# Shaping a minibinder against a sigma-54 dependent response regulator

The target is a sigma-54 dependent response regulator from Vibrionaceae, possibly a single domain of it.

Target sequence: MSSIGSNISQYKAFSVLVVDDEVGIQTMLKKALGKWFGLVDSASSVAEAEALKADNHYDLIILDINLPGETGVEWLTRFPAQDRPNDVIFMTGYADLETAISALRLGATDFILKPFSLEQMMSSVSRCIDKRLASDGRVR

Starting binder, 93 residues: ESAPMRVLRRRDPEAAELYAEQLRQGNDPFPDQLAEMARSGRLAILIEAFERLVRILEEEVAATGDPDKDFAKDAIELDLYWFRKALRRVEAE

Predicted complex (target, then binder):
């Protein structure tokens, strides 16, 4: 848990959106990440996620590839450059690994295989947020 | 090593080693191992041990506010989510 170290107190300046149709994943991630981030919202679909993005800013989107209806990868292909201020971390099953690799080429920041530990999730999240801390200057 | 992990090692050393190995590797064919543990009955034992570990951590966090133990509690709860999902899938077969 070395990644929980010196910068974690600064994560309150950042916001996260979790998009996964499994309520258990939403609940667990909102609880865990909510202790560190200023805003953590969740959505069960691309449509719900878009409604939330219309009203809120999110620095990081943690996105399931396998959403019902529009998939996470399909959604990522629709991010025009003017709407791309976010880092995207995909959650994916092993069977979808080639899809996850393709998502990295579309500009996703990272992917995490399900089932994942909280340590694995926080490692990826910390890499994204710490990089933003180093370059962004929004942190107080 | 935390006291809750020492309890797990005493009760089920094979499960404790599997958990420690997951932490070291970061990623593996975890679903296949969970399914095998579920079919052999070992996953139910691990779930019980982890539920006790969560209760121990809850008490310690309530008493001390220790953020490392609070994180560990959340981590174990997420592991339990995956373990229970794997157990339900095998039981439905």
């Amino acid at each position: 848990m070395s990644s929980i170290g010196s910068n974690i107190s600064q994560y309150k300046a950042f916001s996260v959106l979790v998009v996964d149709d499994e309520v258990g994943i939403q609940t667990m991630l909102k609880k865990a990440l909510g202790k560190w981030f200023g805003l953590v919202d969740s959505a069960s679909s691309v449509a719900e996620a878009e409604a939330l993005k219309a009203d809120n800013h999110y620095d990081l989107i943690i996105l399931d590839i396998n959403l019902p209806g529009e998939t996470g990868v399909e959604w990522l292909t629709r991010f025009p450059a003017q709407d791309r201020p976010n880092d995207v971390i995909f959650m994916t099953g092993y069977a979808d690994l080639e899809t996850a690799i393709s998502a990295l080429r579309l500009g996703a920041t990272d992917f995490i295989l399900k089932p994942f530990s909280l340590e694995q999730m926080m490692s990826s999240v910390s890499r994204c947020i710490d990089k933003r801390l180093a370059s962004d200057g929004r942190v107080r | 090593e935390s006291a809750p992990m020492r309890v797990l090692r005493r009760r089920d050393p094979e499960a404790a080693e599997l958990y420690a190995e997951q932490l070291r590797q970061g990623n593996d064919p975890f679903p296949d191992q969970l399914a095998e543990m579920a079919r052999s009955g070992r996953l139910a034992i691990l779930i019980e041990a982890f539920e006790r570990l969560v209760r121990i951590l809850e008490e310690e966090v309530a008493a001390t506010g220790d953020p490392d133990k609070d994180f560990a509690k959340d981590a174990i709860e997420l592991d339990l989510y995956w373990f229970r999902k794997a157990l339900r899938r095998v039981e439905a077969e």

The site spans helices and adjoining loops. The target's Ile25, Met28, Pro115, Phe116 and Leu118 form a nonpolar surface, with Glu22, Lys31 and Lys35 supplying charge nearby. The binder lays its fifth helix across this surface, while its third helix and the preceding loop meet target Pro115.

All structures and binding changes here are computed predictions, not measurements. Each mutant is compared with the parent sequence, meaning the best design so far.

## The contact face of helix 5

The first mutant changes aspartate 74 to phenylalanine and lysine 85 to tyrosine. Binder Asp74 rests against target Ala32 and forms a salt bridge with Lys35, while binder Lys85 pairs with target Glu22. Predicted affinity for the target worsens. No reliable pose emerges, but neither aromatic residue can form a salt bridge, so lost charge pairing is a plausible cause.

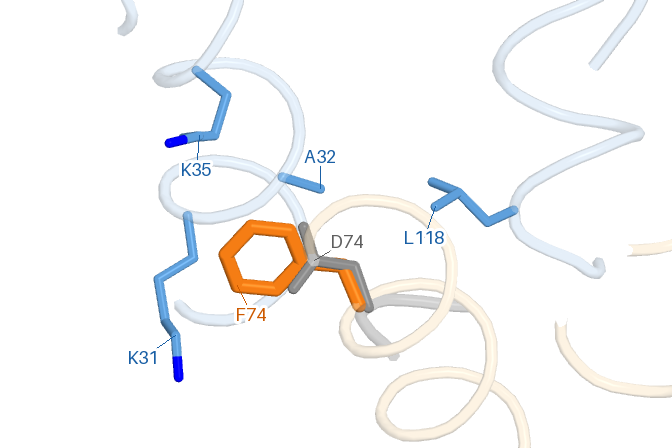
Aspartate 74 to phenylalanine, with the old side chain gray, the new one orange, and target Lys31, Ala32, Lys35 and Leu118 blue. Dashes in these pictures mark polar contacts in a single prediction; the text counts only contacts that most of the models share.

Next come leucine 78 to valine and tyrosine 81 to arginine. Binder Leu78 sits against target Met28, Phe116 and Leu118; Tyr81 covers target Gly24 and Ile25 and hydrogen-bonds to Glu22. Introduced together, the edits are a large setback for predicted binding. The binder's placement is uncertain, though a charged arginine seems a poor substitute for a ring lying on nonpolar surface.

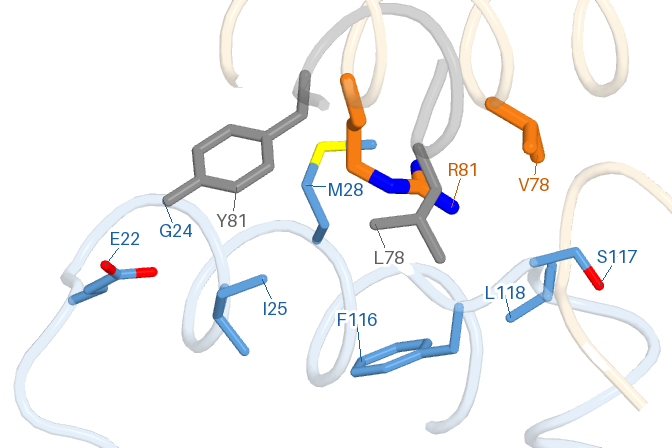
Leucine 78 to valine and tyrosine 81 to arginine, laid onto the parent's pose beside target Glu22, Ile25, Met28 and Phe116.

Another mutant alters the same contacts through leucine 78 to tryptophan and tyrosine 81 to histidine. Following these edits, modelled binding is reduced, again without a trustworthy pose. Tryptophan may be too bulky here, or histidine too small and polar to replace tyrosine.

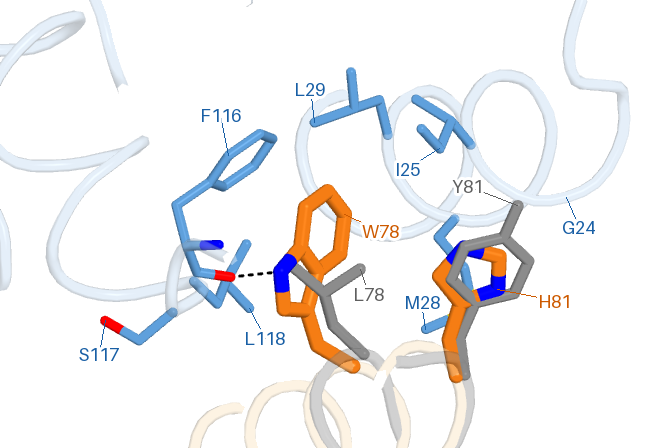
Leucine 78 to tryptophan and tyrosine 81 to histidine, near target Ile25, Met28, Phe116 and Leu118.

Leucine 78 to valine is then made alone, opposite target Met28, Phe116 and Leu118. With valine installed, the design is expected to be a superior binder, and it becomes the parent sequence. Val78 keeps those neighbours and adds target Ser117; the pose shifts, and binder Asp74 now lies against target Lys35. The shorter side chain may let the helix settle more comfortably. This also points to Arg81 as the trouble in the earlier pair.

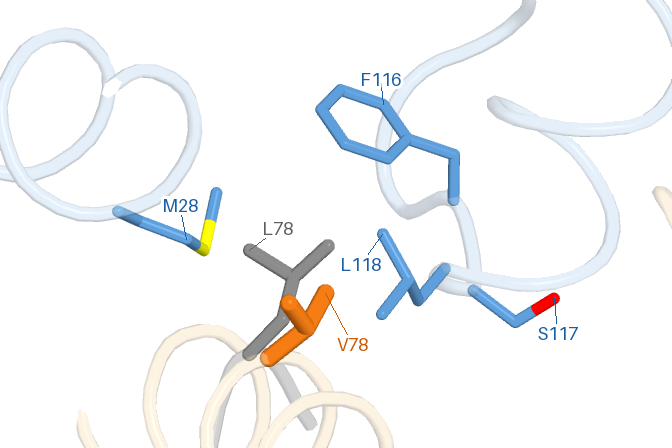
Leucine 78 to valine among target Met28, Phe116, Ser117 and Leu118.

## The start of helix 5 and the target's lysines

The next edits are phenylalanine 71 to glutamate and lysine 73 to alanine. Binder Phe71 contacts target Leu118, Glu119 and Met122, while Lys73 sits near the like charges of target Lys31 and Lys35. Computed affinity stands far below that of the parent sequence, and the pose is unresolved. Removing the lysine should ease repulsion, so suspicion falls on Glu71, which would put an acid beside nonpolar residues and another glutamate.

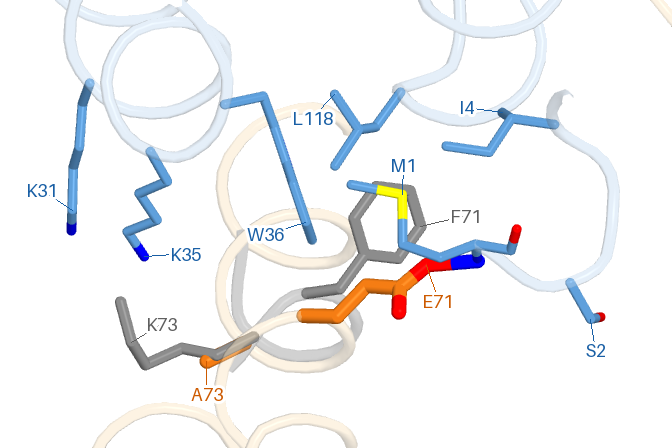
Phenylalanine 71 to glutamate and lysine 73 to alanine, with target Met1, Lys31, Lys35 and Leu118.

Glutamine 25 to glycine, in helix 2, comes with aspartate 68 to glutamate, in helix 5. The old residues only graze the target, at Arg127 and Met1 respectively. Predicted affinity improves, and both edits are carried forward. Gly25 has no steady contact and Glu68 still just brushes Met1, but the pose shifts and the backbone of binder Ala3 gains a hydrogen bond to target Glu119. The benefit looks indirect and cannot be assigned to either edit.

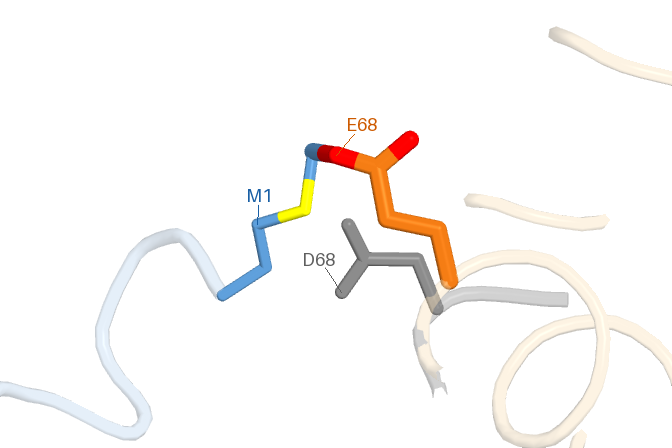
Aspartate 68 to glutamate beside target Met1.

The following mutant takes glutamate 68 to glutamine, near target Met1, and aspartate 70 to glutamate, at a salt bridge with target Lys35. In this binder, the pair is a setback for modelled binding. Gln68 lightly touches target Met1 and Ser2, and Glu70 keeps the bridge while leaning on the lysine. These contacts do not explain the decline, although losing the binder's Ala3 hydrogen bond may contribute.

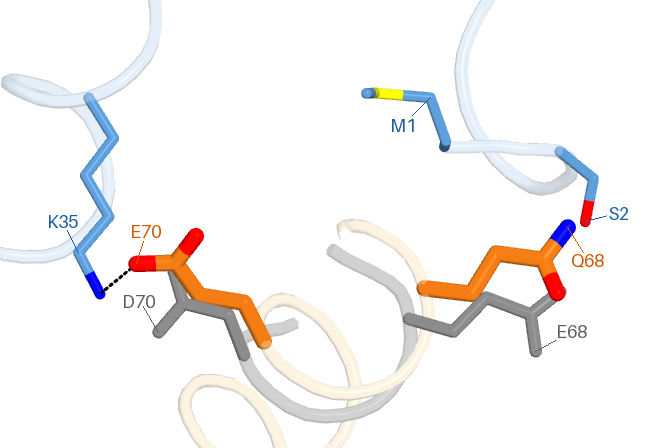
Aspartate 70 to glutamate and glutamate 68 to glutamine, with target Met1, Ser2 and Lys35.

Aspartate 74 to asparagine is a single edit at a residue that both touches and charge-pairs with target Lys35. Following it, predicted binding is sharply reduced. Asn74 only skims target Lys35 and Leu118; elsewhere, binder Trp82 gains contact with target Met28 and the Ala3 hydrogen bond disappears. Asparagine is nearly the shape of aspartate but neutral, which argues that the negative charge itself matters.

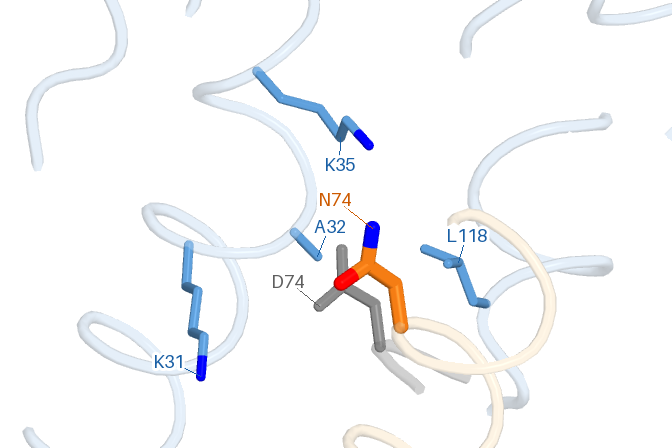
Aspartate 74 to asparagine near target Lys31, Ala32, Lys35 and Leu118.

## The nonpolar centre

Glutamate 68 to tyrosine is combined with valine 78 to leucine. Binder Glu68 scarcely reaches target Met1, whereas Val78 meets target Met28, Phe116, Ser117 and Leu118. With these installed, the design is expected to be an inferior binder. Tyr68 settles on Met1, and binder Asp74 gains contact with target Ala32 and a salt bridge to Lys31, but the Ser117 contact and Ala3 hydrogen bond are gone. This fits a preference for valine at 78, though tyrosine may share the cost.

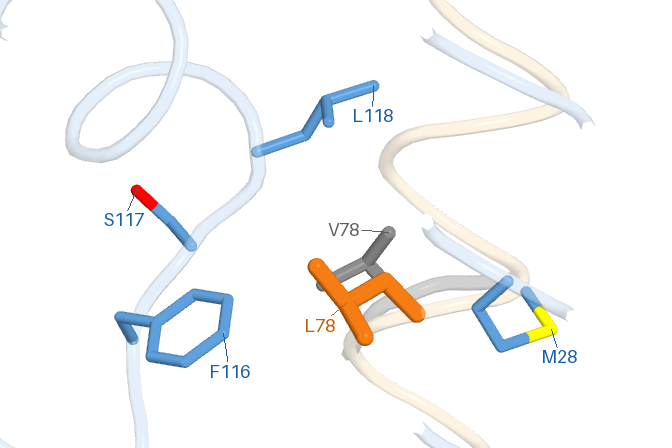
Valine 78 to leucine among target Met28, Phe116, Ser117 and Leu118.

Next are alanine 75 to glutamate and tryptophan 82 to glutamine. Binder Ala75 faces target Leu118. Trp82 spreads over target Lys114, Pro115 and Phe116 and hydrogen-bonds to the Phe116 backbone. Predicted affinity stands far below that of the parent sequence, with no dependable pose. Glutamine can donate a hydrogen bond but lacks the broad indole surface, and glutamate would press a charge against leucine; either could be costly.

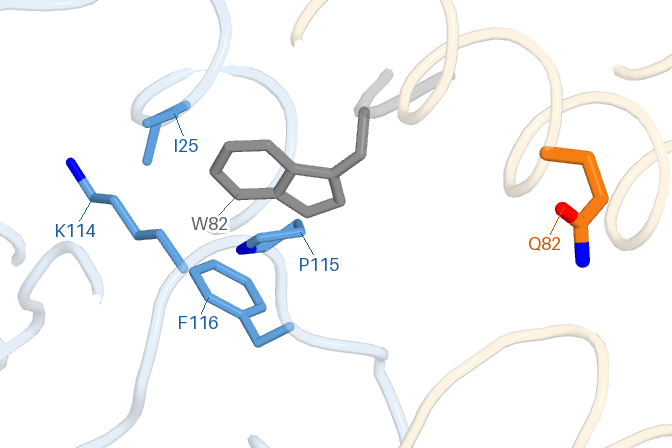
Tryptophan 82 to glutamine, laid onto the parent's pose by target Ile25, Lys114, Pro115 and Phe116.

Tryptophan 82 to glutamine is also paired with proline 29 to aspartate, at a binder loop position resting on target Tyr94. Computed affinity worsens greatly, and the binder again cannot be placed with confidence. Losing Trp82 is common to both mutants, suggesting that it is an anchor, although removing proline could also loosen the loop.

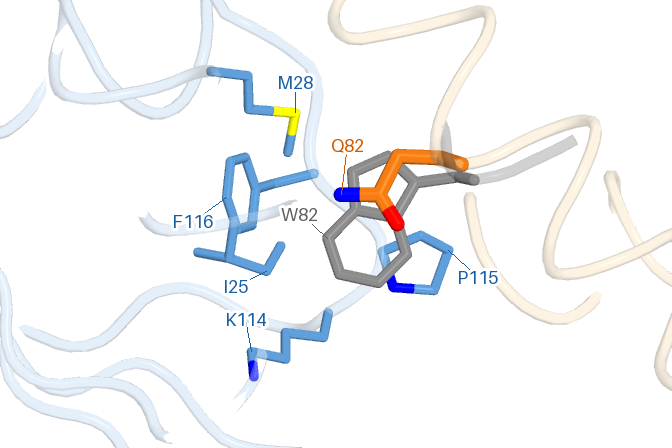
Tryptophan 82 to glutamine with target Ile25, Met28, Lys114, Pro115 and Phe116.

Alanine 75 to tyrosine and tyrosine 81 to lysine come together next. Binder Ala75 touches target Leu118, while Tyr81 lies on target Gly24, Ile25 and Met28 and hydrogen-bonds to Glu22. The combination is a major setback for predicted binding. There is no reliable pose to inspect, but tyrosine may crowd position 75, and lysine, like arginine and histidine, probably cannot reproduce the packing of Tyr81.

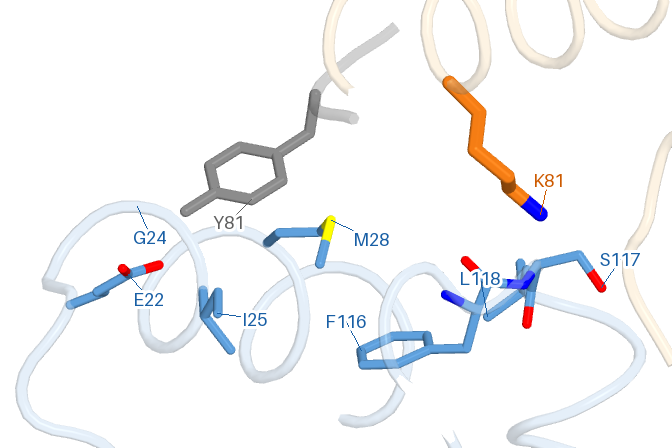
Tyrosine 81 to lysine, laid onto the parent's pose near target Glu22, Gly24, Ile25 and Met28.

## The loop facing target Tyr94 and Pro115

This mutant changes aspartate 28 to methionine and alanine 72 to leucine. Binder Asp28, in the loop, makes slight contact with target Tyr94; Ala72, in helix 5, has no steady target partner. Following the edits, modelled binding is greatly enhanced, and both enter the parent sequence. The binder's new Met28 lies against target Pro115, as does its Leu34, while Leu72 still lacks a stable contact.

Replacing an acid with a flexible nonpolar chain beside the proline ring is the likeliest explanation, though Leu72 could help within the binder. The Ala3 hydrogen bond is lost here too, so it appears dispensable.

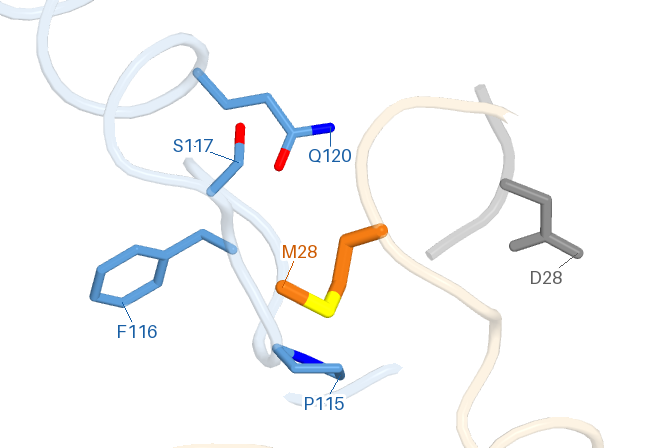
Aspartate 28 to methionine, with the old binder laid onto the new pose beside target Pro115, Phe116, Ser117 and Gln120.

Methionine 28 to serine is then paired with proline 31 to methionine, in helix 3. Both old binder residues contact target Pro115, and Pro31 also meets Tyr94. With these installed, the design is predicted to be a far inferior binder. Ser28 has no lasting contact and Met31 only grazes Pro115. Binder Phe30 moves from Tyr94 to Pro115, while Leu34 and Asp70 lose their packing against target Pro115 and Lys35 respectively. The nonpolar cluster seems to loosen, through either edit or both.

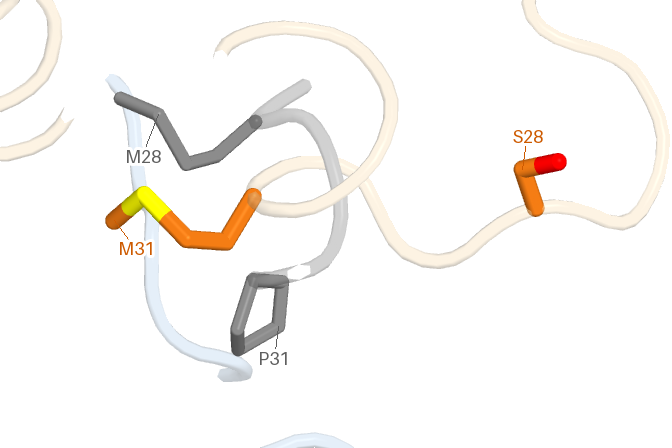
Methionine 28 to serine and proline 31 to methionine, with the old binder laid onto the new pose.

## Target Leu118 and the flanks of the site

Alanine 75 to valine alters only the binder residue facing target Leu118. Expected affinity stands below that of the parent sequence. Val75 keeps that contact and also reaches target Glu119, so no lost contact accounts for the drop. Its branched side chain may crowd the interface or suit the helix less well. A need for small size would also fit the glutamate and tyrosine mutants.

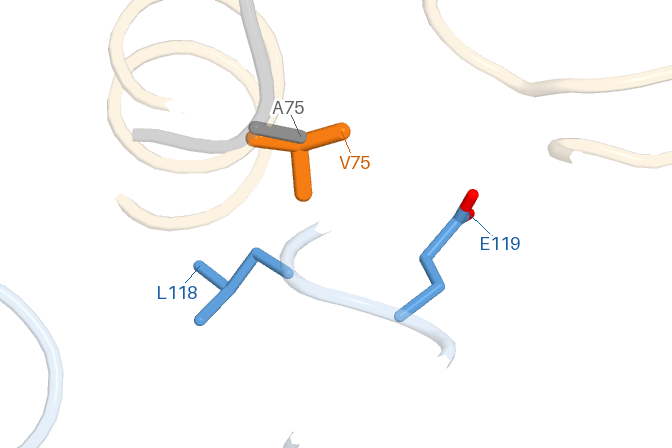
Alanine 75 to valine beside target Leu118 and Glu119.

Phenylalanine 30 to isoleucine accompanies phenylalanine 71 to leucine. Binder Phe30 touches target Tyr94, and Phe71 contacts target Met1, Leu118, Glu119 and Met122. Predicted affinity is roughly maintained, and the parent sequence stays as it is. Ile30 still meets Tyr94, while Leu71 keeps only Met1. Nonpolar character may matter more than a ring at these positions, unless the edits offset each other.

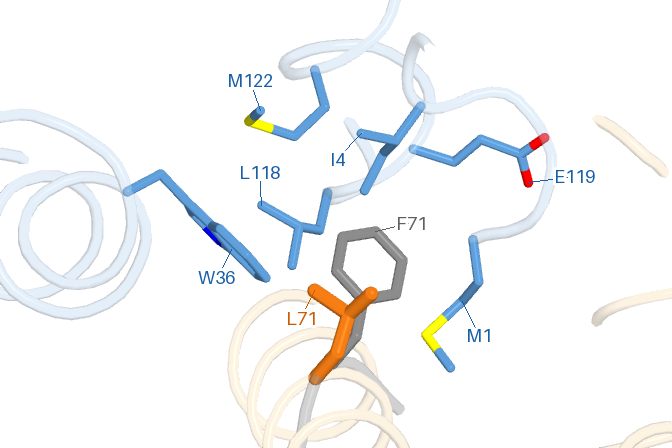
Phenylalanine 71 to leucine with target Met1, Leu118, Glu119 and Met122.

Proline 31 to valine is combined with aspartate 74 to asparagine. Binder Pro31 rests on target Tyr94 and Pro115, and Asp74 pairs with target Lys35. Introduced together, they are a large setback for computed binding. Val31 just brushes Pro115, Asn74 has only glancing contact with target Lys31, Lys35 and Leu118, and binder Phe30 leaves Tyr94. Asparagine alone is very costly in an earlier parent sequence, so valine's share is uncertain.

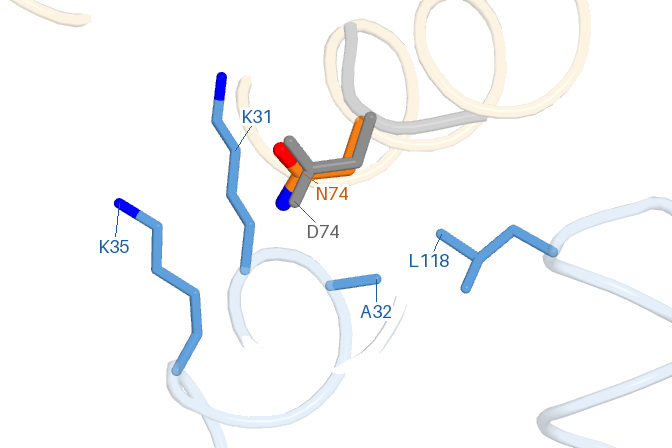
Aspartate 74 to asparagine with target Lys31, Ala32, Lys35 and Leu118.

## The whole interface

The best design carries leucine 78 to valine, glutamine 25 to glycine, aspartate 68 to glutamate, aspartate 28 to methionine and alanine 72 to leucine. Its interface is confidently modelled, and its predicted binding is far better than that of the starting binder.

Final sequence: ESAPMRVLRRRDPEAAELYAEQLRGGNMPFPDQLAEMARSGRLAILIEAFERLVRILEEEVAATGDPEKDFLKDAIEVDLYWFRKALRRVEAE

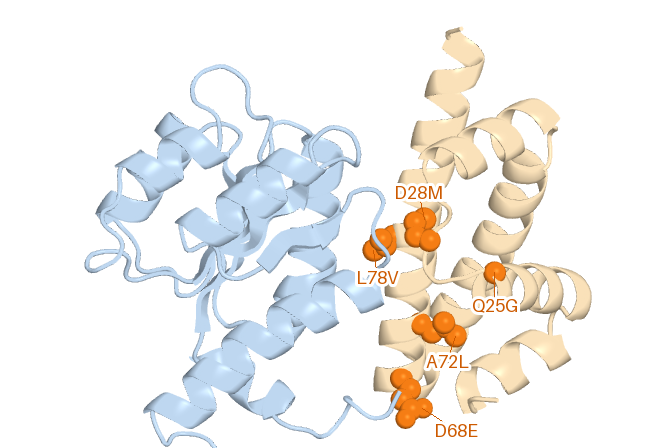
The final complex, with the target pale blue, the binder pale orange and side chains that differ from the start as orange spheres.

The predictions favor a helix with a closely fitted nonpolar face. On the binder, that means alanine at 75 against target Leu118, a compact valine at 78 against target Met28 and Phe116, tyrosine at 81 over target Gly24 and Ile25, and tryptophan at 82 covering target Pro115 and bonding to the Phe116 backbone. The case for these aromatic residues rests on paired edits.

Around that face, they favor a negative charge at binder position 74 for target Lys35. The best design also keeps salt bridges from Asp70, Glu77 and Lys85 to target Lys35, Lys31 and Glu22 respectively, though none is tested alone. A second patch, with binder Met28, Pro31 and Leu34 around target Pro115, appears valuable, while positions 30 and 71 seem to accept aliphatic as well as aromatic side chains.

The predictions disfavor neutralizing Asp74, enlarging positions 75 or 78, and putting charged or small polar residues at the nonpolar contacts. Extra contacts alone do not make a better design here; matching side chain size and charge to the target surface appears to count for more.